Mutating a minibinder against an F5/8 type C domain-containing protein

The target is a bacterial F5/8 type C domain-containing protein, possibly just one domain of it.

Target sequence: MRSDLISHLAPAQSLRPASQDDPSVPVNGIGVDLANYDSAVVLVDAGTITGAGASLTVEVQHSDDNSAWTAVPSDELDGTEPVITSANHQQVHKIGYRGIKRYLRVCLTAKAGTTPTLPVGATVVRGKPRRLPA

Starting binder sequence: NFERRVERVLEEMRRRAGPELYRDYAKAARELLARARRHGYAGGREEDYRRQLRDIYRAFLRDLAQ

Backbone model:
């Protein structure tokens, strides 16, 4: 992988980097098309979570048509979707996708805290392209 | 067993904090429990849920100390 990683990866944003201070849920990321790739990893990049009681609940969803979405079942994920707090913020969480549906997205399904700051972004990295470069 | 751990954490947080702080961290713990019930515990998932529960409780203790 060290000699040609750039040509094997096709990252796309699902949640654009932003602070999620507004309490509204769900926040649904952009669907990322997995066609022509045999692998996908979700990266959830958490900034600094502040505010008493602050937390952010992440869910990975998939779809055949980019319109009807369901949560990815556990046997189709490597790792678990995080509940992000100040104990696990300031890092990148990764979740692998083993499912067969065409579209993948990252959603925020719950938020908590008193006047929280909840900065987050999420990227779907598509890999193992059927044709190079990705 | 994970569900019992969540119940114990909820009891500890309720006992140690006022209602606002309890409400917020109880919500996080319950979201984690709901995820665990929906997805199940196989394939190392229970260990991941236990780690996340511990993180929730650590964040709770940090806020409680302030």
């Amino acid at each position: 992988m060290r000699s040609d990683l750039i040509s094997h990866l096709a990252p796309a944003q699902s949640l654009r980097p932003a602070s999620q201070d507004d309490p509204s849920v769900p926040v649904n990321g952009i669907g990322v098309d997995l066609a022509n790739y045999d692998s996908a990893v979700v990266l959830v990049d958490a900034g600094t979570i502040t505010g008493a009681g602050a937390s952010l609940t992440v869910e990975v969803q998939h779809s055949d048509d980019n319109s009807a979405w369901t949560a990815v079942p556990s046997d189709e994920l490597d790792g678990t979707e995080p509940v992000i707090t100040s104990a696990n913020h300031q890092q990148v969480h990764k979740i692998g996708y083993r499912g067969i549906k065409r579209y993948l997205r990252v959603c925020l399904t719950a938020k908590a805290g008193t006047t929280p700051t909840l900065p987050v972004g999420a990227t779907v990295v598509r890999g193992k392209p059927r044709r190079l470069p990705a | 067993n994970f569900e019992r751990r969540v119940e114990r954490v909820l009891e500890e947080m309720r006992r140690r904090a006022g209602p606002e702080l309890y409400r917020d961290y109880a919500k996080a713990a319950r979201e984690l429990l709901a995820r665990a019930r929906r997805h199940g515990y196989a394939g190392g998932r229970e260990e991941d849920y236990r780690r996340q529960l511990r993180d929730i409780y650590r964040a709770f203790l940090r806020d409680l100390a302030q």

Every structure and outcome here comes from computational prediction, and none has been measured.

Problem. Arg35, on the binder's second helix, forms a salt bridge with target Glu81 and hydrogen bonds to the backbone of target Val58, Glu81 and Pro82. Say we engineer Arg35→Ile into the binder. Gain, loss, or no real change in predicted binding?

Solution. A predicted gain. Ile35 only grazes target Thr57, Val58, Glu81 and Val83, but binder Arg38 now pairs with Glu81, and binder Asp63 rests against target Ala52. Binder His39 loses a backbone hydrogen bond to target Ser74. Perhaps the shorter side chain leaves room for Arg38 to take over the charge pairing. This candidate becomes the reference, the design we build on and compare against.

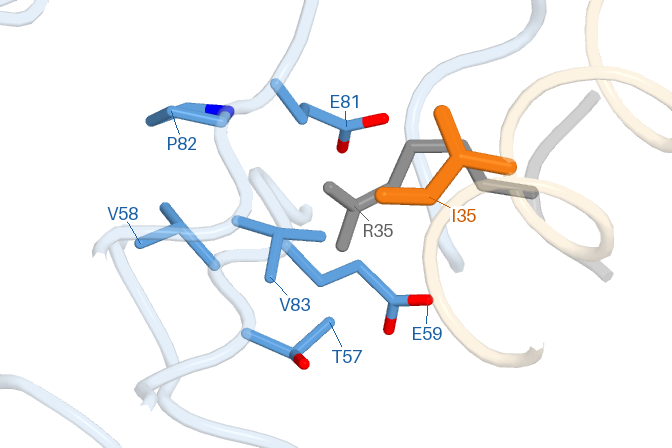
Arg35→Ile beside target Thr57, Val58, Glu59, Glu81, Pro82 and Val83, with the old side chain gray, the new one orange and target residues blue. These views use one predicted model apiece and draw its polar contacts as dashes; some don't hold up in repeat predictions, and the text doesn't count them.

Problem. Binder Ala28, also on the second helix, lightly brushes target Ser55 and Val83. Is it true that Ala28→Leu would leave predicted binding unaffected?

Solution. No, predicted binding drops sharply, and the binder cannot be placed reliably on the target. A light contact need not mean spare room: leucine is probably too large where the helix passes this close.

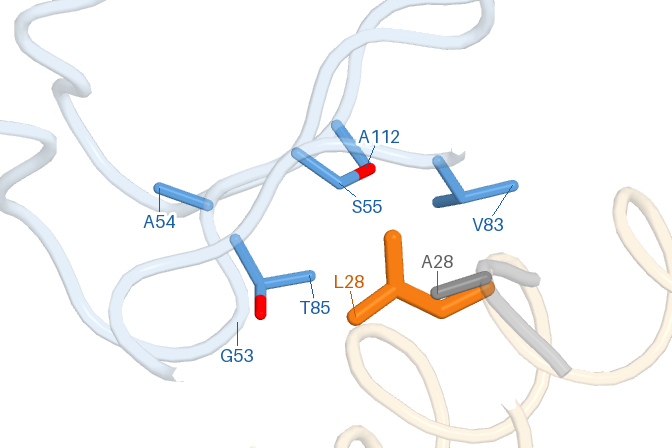
Ala28→Leu near target Ser55, Val83, Thr85 and Ala112.

Problem. Binder Asp24 lies against target Gly53 and Gly113, while binder Arg38 forms salt bridges with target Glu59 and Glu81. Does Asp24→Asn with Arg38→His improve complementarity at the interface?

Solution. No, modelled binding worsens greatly, with no dependable bound structure. Histidine is shorter than arginine and mostly uncharged, so lost pairing with the glutamates is a plausible cause. With both mutations made together, however, we cannot judge either alone.

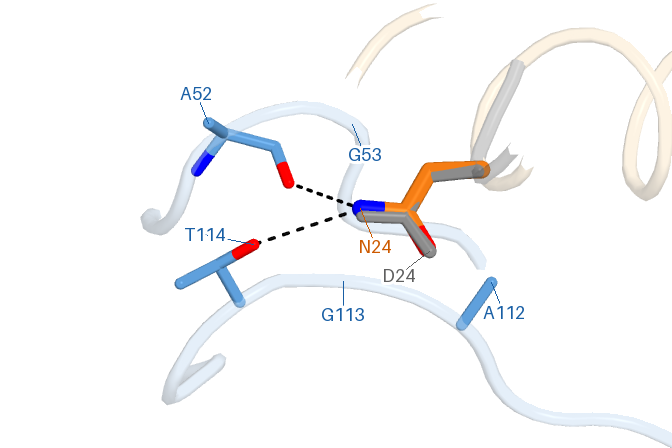
Asp24→Asn among target Ala52, Gly53, Gly113 and Thr114.

Problem. On the binder's third helix, Arg45 hydrogen bonds to the backbone of target Ser74 and Leu77 and leans on target Thr80. What verdict would you give Arg45→Asn?

Solution. Unfavourable; computed binding goes down a long way, and the binder's position becomes uncertain. Arginine can donate hydrogen bonds to several backbone carbonyls from the end of a long side chain. Asparagine is also a donor, but probably cannot reach this target loop.

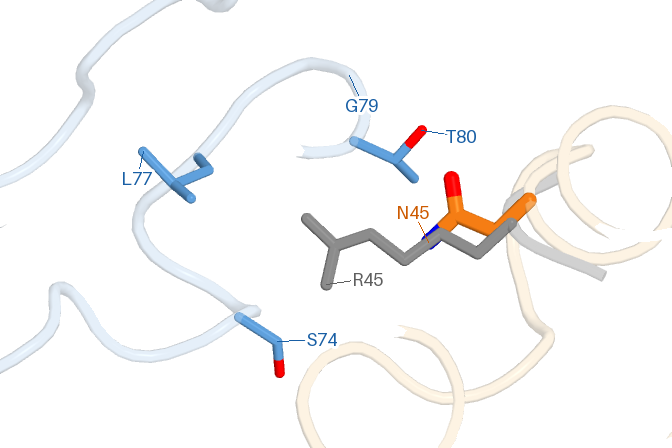
Arg45→Asn beside target Ser74, Leu77, Gly79 and Thr80.

Problem. Binder Tyr25 sits against target Gly53, and binder Arg38 pairs with target Glu59 and Glu81. Is the candidate with Tyr25→Ser and Arg38→Tyr predicted to bind worse than the reference?

Solution. Yes, far worse in the prediction, which offers no trustworthy contacts. Serine lacks the broad ring that can cover a glycine's exposed backbone, and tyrosine lacks the charge that suits glutamates. Either shortfall, or both, could be responsible.

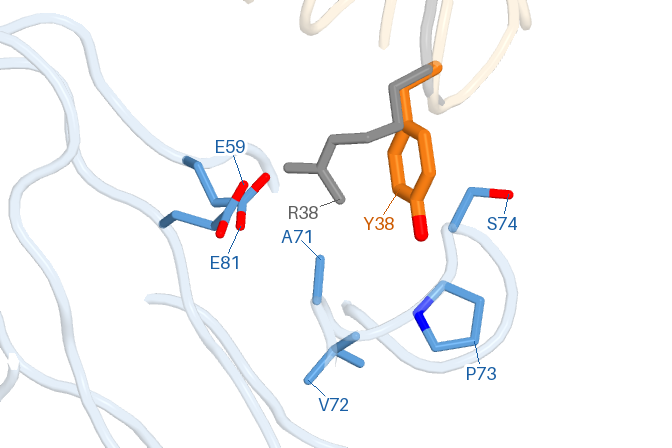
Arg38→Tyr, overlaid on the reference pose, near target Glu59, Pro73 and Glu81.

Problem. Binder Asp48 touches target Thr80. A helical turn away, binder Gln52 hydrogen bonds to that threonine and to the backbone of target Glu81 and Val83. Say we introduce Asp48→Glu and Gln52→Ile. Gain, loss, or no real change?

Solution. A large predicted loss, without a well-defined complex. The longer glutamate may fit poorly beside Thr80, or isoleucine, which branches close to the backbone, may crowd the target loop. This candidate does not separate those possibilities.

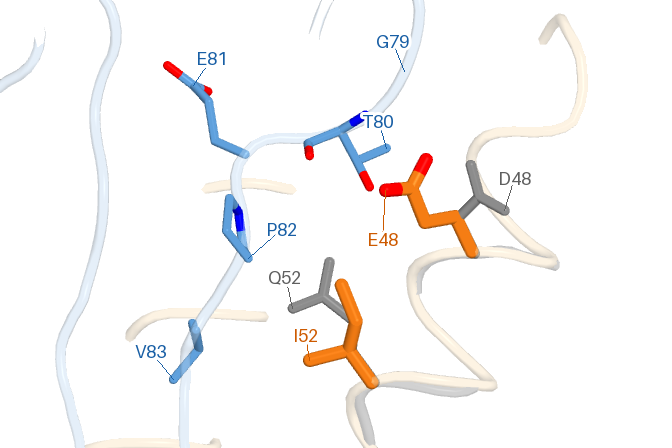
Asp48→Glu and Gln52→Ile, overlaid on the reference pose, beside target Thr80, Glu81, Pro82 and Val83.

Problem. Binder Tyr25 contacts target Gly53, while binder Asp63 hydrogen bonds to that glycine's backbone and touches target Ala52. Is it true that Tyr25→Ala with Asp63→Lys would leave predicted binding unaffected?

Solution. No, binding is expected to drop, and the bound arrangement is unclear. Alanine removes the ring, and lysine replaces a hydrogen bond acceptor with a donor. Both could loosen the hold on the same target loop, in shares we cannot assign.

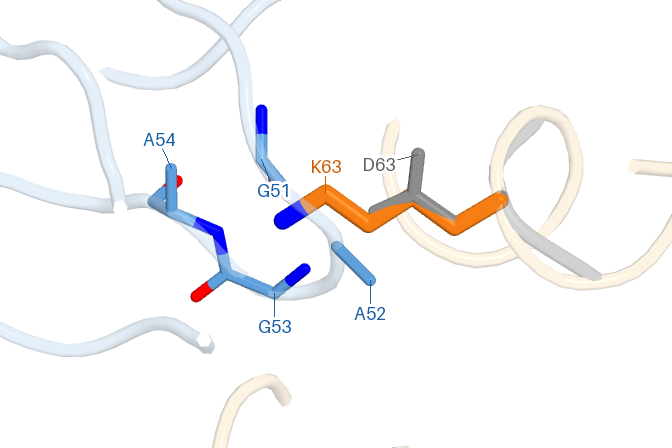
Asp63→Lys, overlaid on the reference pose, beside target Gly51, Ala52, Gly53 and Ala54.

Problem. Binder Asp24 spans two target loops, touching Gly53 in one and Gly113 in the other. Does Asp24→Ala improve complementarity?

Solution. No, predicted binding worsens. Ala24 keeps the contact with Gly53 but loses the one with Gly113. This suggests that the position needs enough length to reach both loops, and that simply removing its charge does not help.

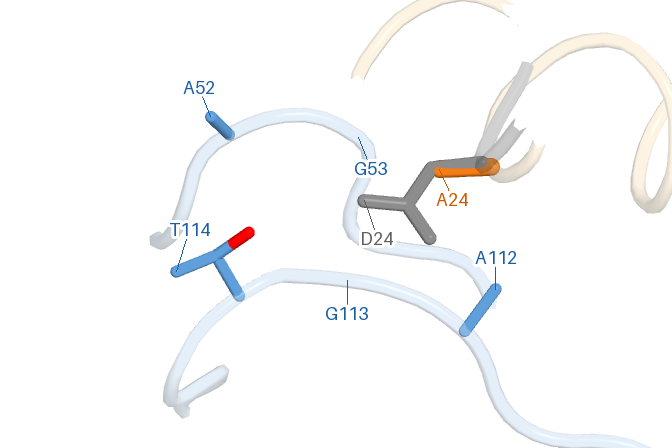
Asp24→Ala among target Ala52, Gly53, Gly113 and Thr114.

Problem. Binder Asp24 meets target Gly53 and Gly113, and binder Arg45 bonds to the backbone of target Ser74 and Leu77. What verdict would you give Asp24→Thr with Arg45→Leu?

Solution. Unfavourable; modelled binding falls steeply, and no convincing placement emerges. Leucine's side chain cannot make hydrogen bonds, so the result fits the earlier suggestion that this loop needs a long donor. Threonine's part remains unknown.

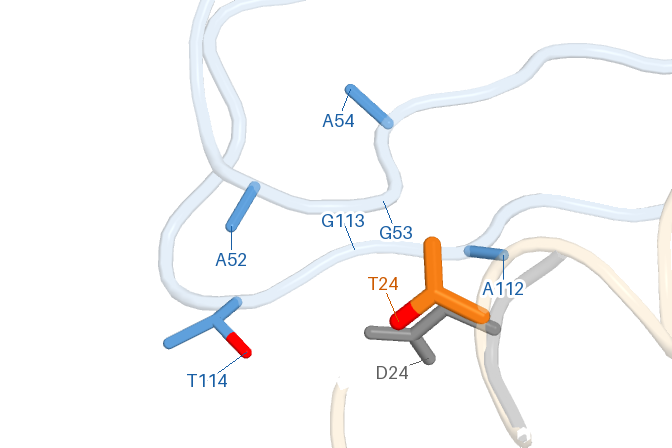
Asp24→Thr, overlaid on the reference pose, near target Ala52, Gly53, Gly113 and Thr114.

Problem. Binder Arg38 pairs with target Glu59 and Glu81, while binder Ile56 only just reaches target Val83 and Thr85. Is the candidate with Arg38→Asn and Ile56→Phe worse than the reference?

Solution. Yes, its computed binding is much worse, and its contacts cannot be read with confidence. Neutral asparagine cannot form the salt bridges, and phenylalanine may be too bulky for the space. Either could account for the drop.

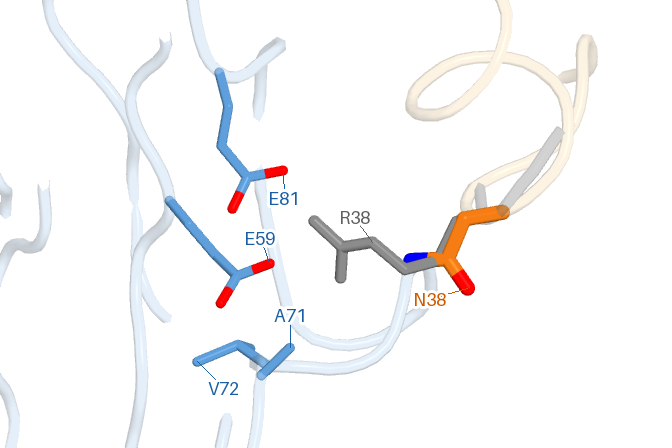
Arg38→Asn, overlaid on the reference pose, near target Glu59, Ala71, Val72 and Glu81.

Problem. Binder His39 nestles against target Pro73 and Ser74, hydrogen bonding to the serine's backbone and to target Glu81. Say we make His39→Trp. Gain, loss, or no real change?

Solution. A heavy predicted loss, leaving the binder without a clear position. Histidine combines a compact ring with nitrogens that can donate or accept hydrogen bonds. Tryptophan's larger ring probably cannot reproduce that geometry here.

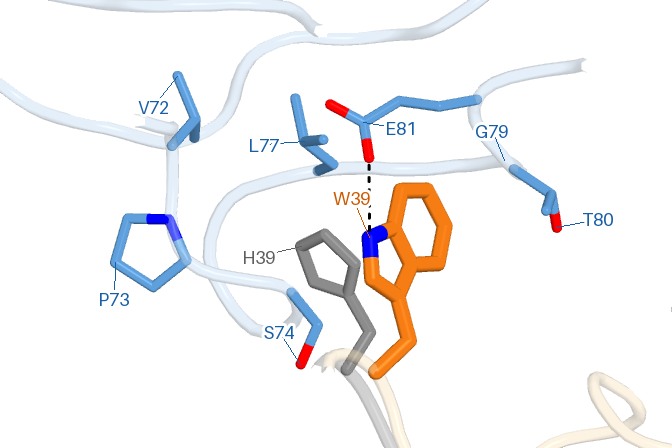
His39→Trp beside target Pro73, Ser74, Leu77 and Glu81.

Problem. Binder Lys27 hydrogen bonds to the backbone of target Lys111, as binder Arg45 does to target Ser74 and Leu77. Is it true that Lys27→Ala with Arg45→Tyr would leave predicted binding unaffected?

Solution. No, predicted binding drops greatly, and the complex is too uncertain to interpret. Alanine cannot replace lysine's bond, and a rigid tyrosine is unlikely to mimic arginine's spread of donors. Position 45 is sensitive on its own, but both mutations may contribute.

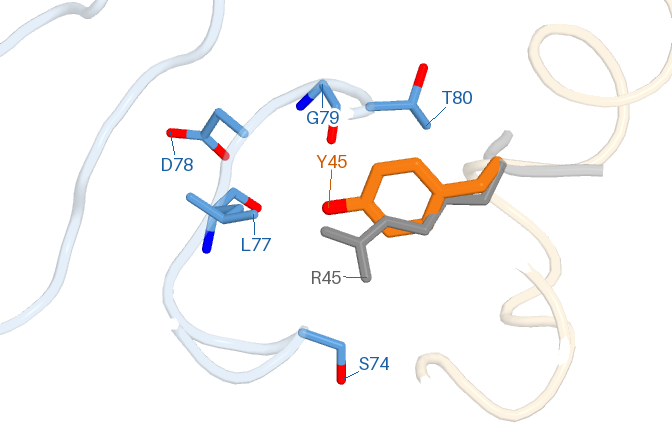
Arg45→Tyr, overlaid on the reference pose, beside target Ser74, Leu77, Gly79 and Thr80.

Problem. Binder Leu21, early in the second helix, rests on target Ala52. Does Leu21→Lys improve complementarity?

Solution. No, modelled binding worsens severely, with no reliable fit to the target. Alanine's methyl group suits a nonpolar partner and offers nothing to a charge, which may explain the result. Lysine could also disturb packing within the binder.

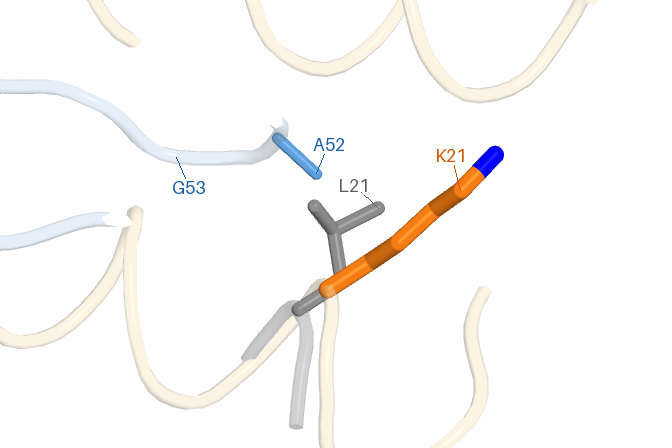
Leu21→Lys beside target Ala52 and Gly53.

Problem. Binder Asp24 touches target Gly53 and Gly113, and binder Gln52 hydrogen bonds to target Thr80, Glu81 and Val83. What verdict would you give Asp24→Asn with Gln52→Leu?

Solution. Favourable; predicted binding goes up, and both mutations join Ile35 in the reference. Asn24 keeps the glycine contacts and adds hydrogen bonds to target Thr114 and the backbone of target Ala52 and Gly113. Leu52 trades glutamine's bonds for nonpolar contact with target Pro82. Elsewhere, binder Glu20 now touches and bonds to Thr114, binder His39 regains its backbone bond to target Ser74, and binder Asp63 leaves Ala52.

Asparagine's amide can donate to backbone carbonyls, which aspartate cannot, and leucine suits a proline ring. Either may drive the gain. Since Asn24 also appears in the unfavourable candidate with Arg38→His, histidine now looks the likelier cause of that loss.

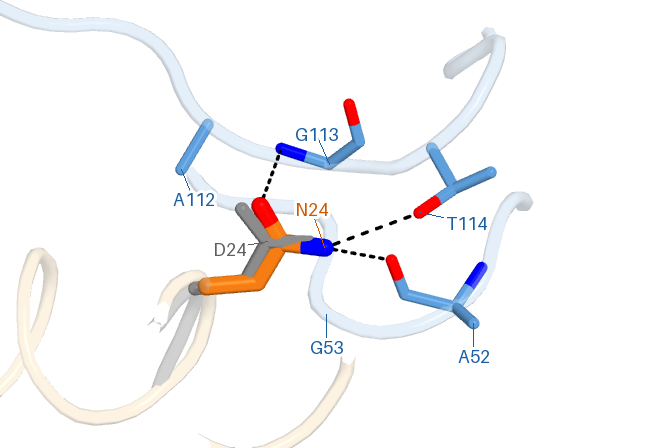
Asp24→Asn with target Ala52, Gly53, Ala112, Gly113 and Thr114.

Problem. Arg8, on the binder's first helix, makes no lasting contact with the target. Is the Arg8→Glu candidate worse than the reference?

Solution. No, it is predicted to bind better, and it becomes the reference. Glu8 makes no persistent target contact either, and binder Arg45 loses a hydrogen bond to the backbone of target Gly79. The contacts do not explain this gain. An effect on the binder's own charge balance is possible, but speculative.

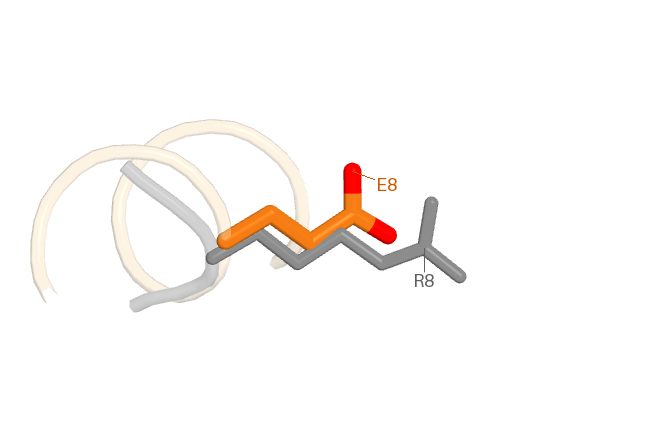
Arg8→Glu, with no target residue near enough to draw.

Problem. In the reference, binder Glu20 touches and hydrogen bonds to target Thr114, and binder Lys27 now lies against target Ala112. Say we introduce Glu20→Asp and Lys27→Thr. Gain, loss, or no real change?

Solution. A large computed loss. Thr27 still meets Ala112, but Asp20 has no stable contact with the target. Aspartate keeps the charge yet is one carbon shorter, apparently too short to reach Thr114. Threonine is less suited to a helix than lysine and may add to the cost.

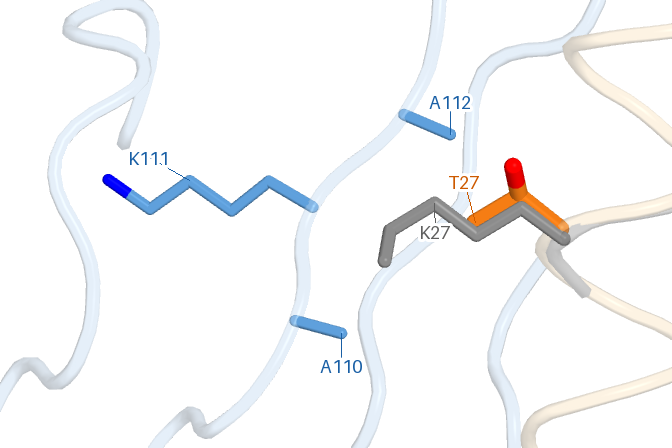
Lys27→Thr beside target Ala110, Lys111 and Ala112.

Problem. Binder Tyr25 covers target Gly53, while binder His39 touches target Ser74 and hydrogen bonds to its backbone and to target Glu81. Is it true that Tyr25→Phe with His39→Arg would leave predicted binding unaffected?

Solution. No, predicted binding falls a long way. Phe25 keeps the glycine contact. Arg39 still touches Ser74, bonds to the backbone of target Val72 and forms a salt bridge with Glu81, and binder Lys27 recovers its bond to target Lys111. However, binder Arg38 loses its bridge to Glu81, binder Asn24 its bond to target Gly113, and binder Glu31 its contact with target Thr57. The neighbouring arginines may compete for the glutamate and shift the helix, though the missing tyrosine hydroxyl could matter too.

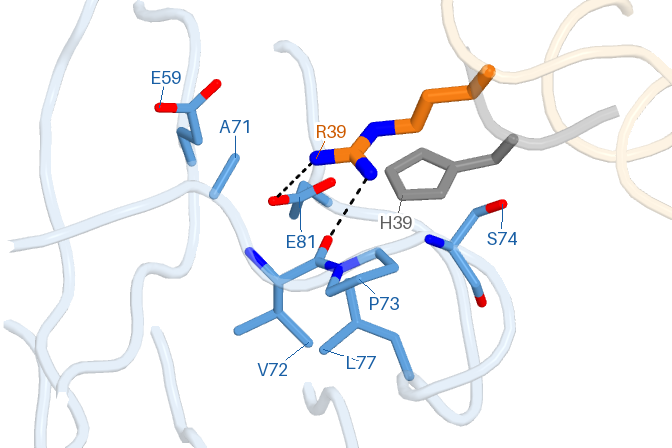
His39→Arg near target Glu59, Val72, Ser74 and Glu81.

The best design overall carries Arg8→Glu, Asp24→Asn, Arg35→Ile and Gln52→Leu. It is predicted to bind far better than the starting binder, with a confidently modelled interface.

Final binder sequence: NFERRVEEVLEEMRRRAGPELYRNYAKAARELLAIARRHGYAGGREEDYRRLLRDIYRAFLRDLAQ

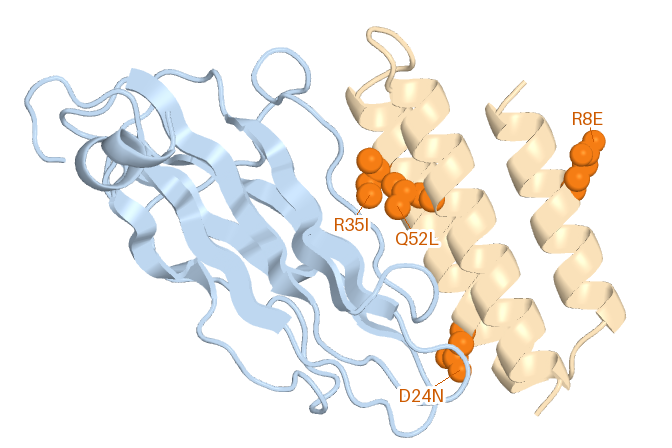
The final complex, with the target pale blue, the binder pale orange and the side chains that differ from the start as orange spheres.

What, then, does this target want from a binder? The predictions favour side chains on the second and third helices that meet the exposed backbone of its loops. Around target Ala52, Gly53, Gly113 and Thr114, that means a long acceptor at binder position 20 (Glu), a nonpolar residue at 21 (Leu), a compact amide at 24 (Asn) and probably a ring at 25 (Tyr). Target Glu59 and Glu81 appear to want a positive charge at binder position 38 (Arg), while the loop around target Ser74 favours a small polar ring at binder position 39 (His) and a long donor at 45 (Arg).

Between these sites, the predictions favour a small binder residue at 28 (Ala), isoleucine over arginine at 35, and leucine at 52 against target Pro82. Binder Asp48 and Tyr49 meet target Thr80, and binder Lys27, Glu31, Asp55, Arg62 and Asp63 complete the interface, though none of these is tested alone.

The clearest things to avoid in the binder, according to the single-mutation predictions, are extra bulk at 28 or 39, lysine at 21, and shortening at 24 or 45. The paired mutations also argue, less directly, against shortening Glu20, replacing Tyr25, removing the charge at 38, or placing a rival arginine at 39.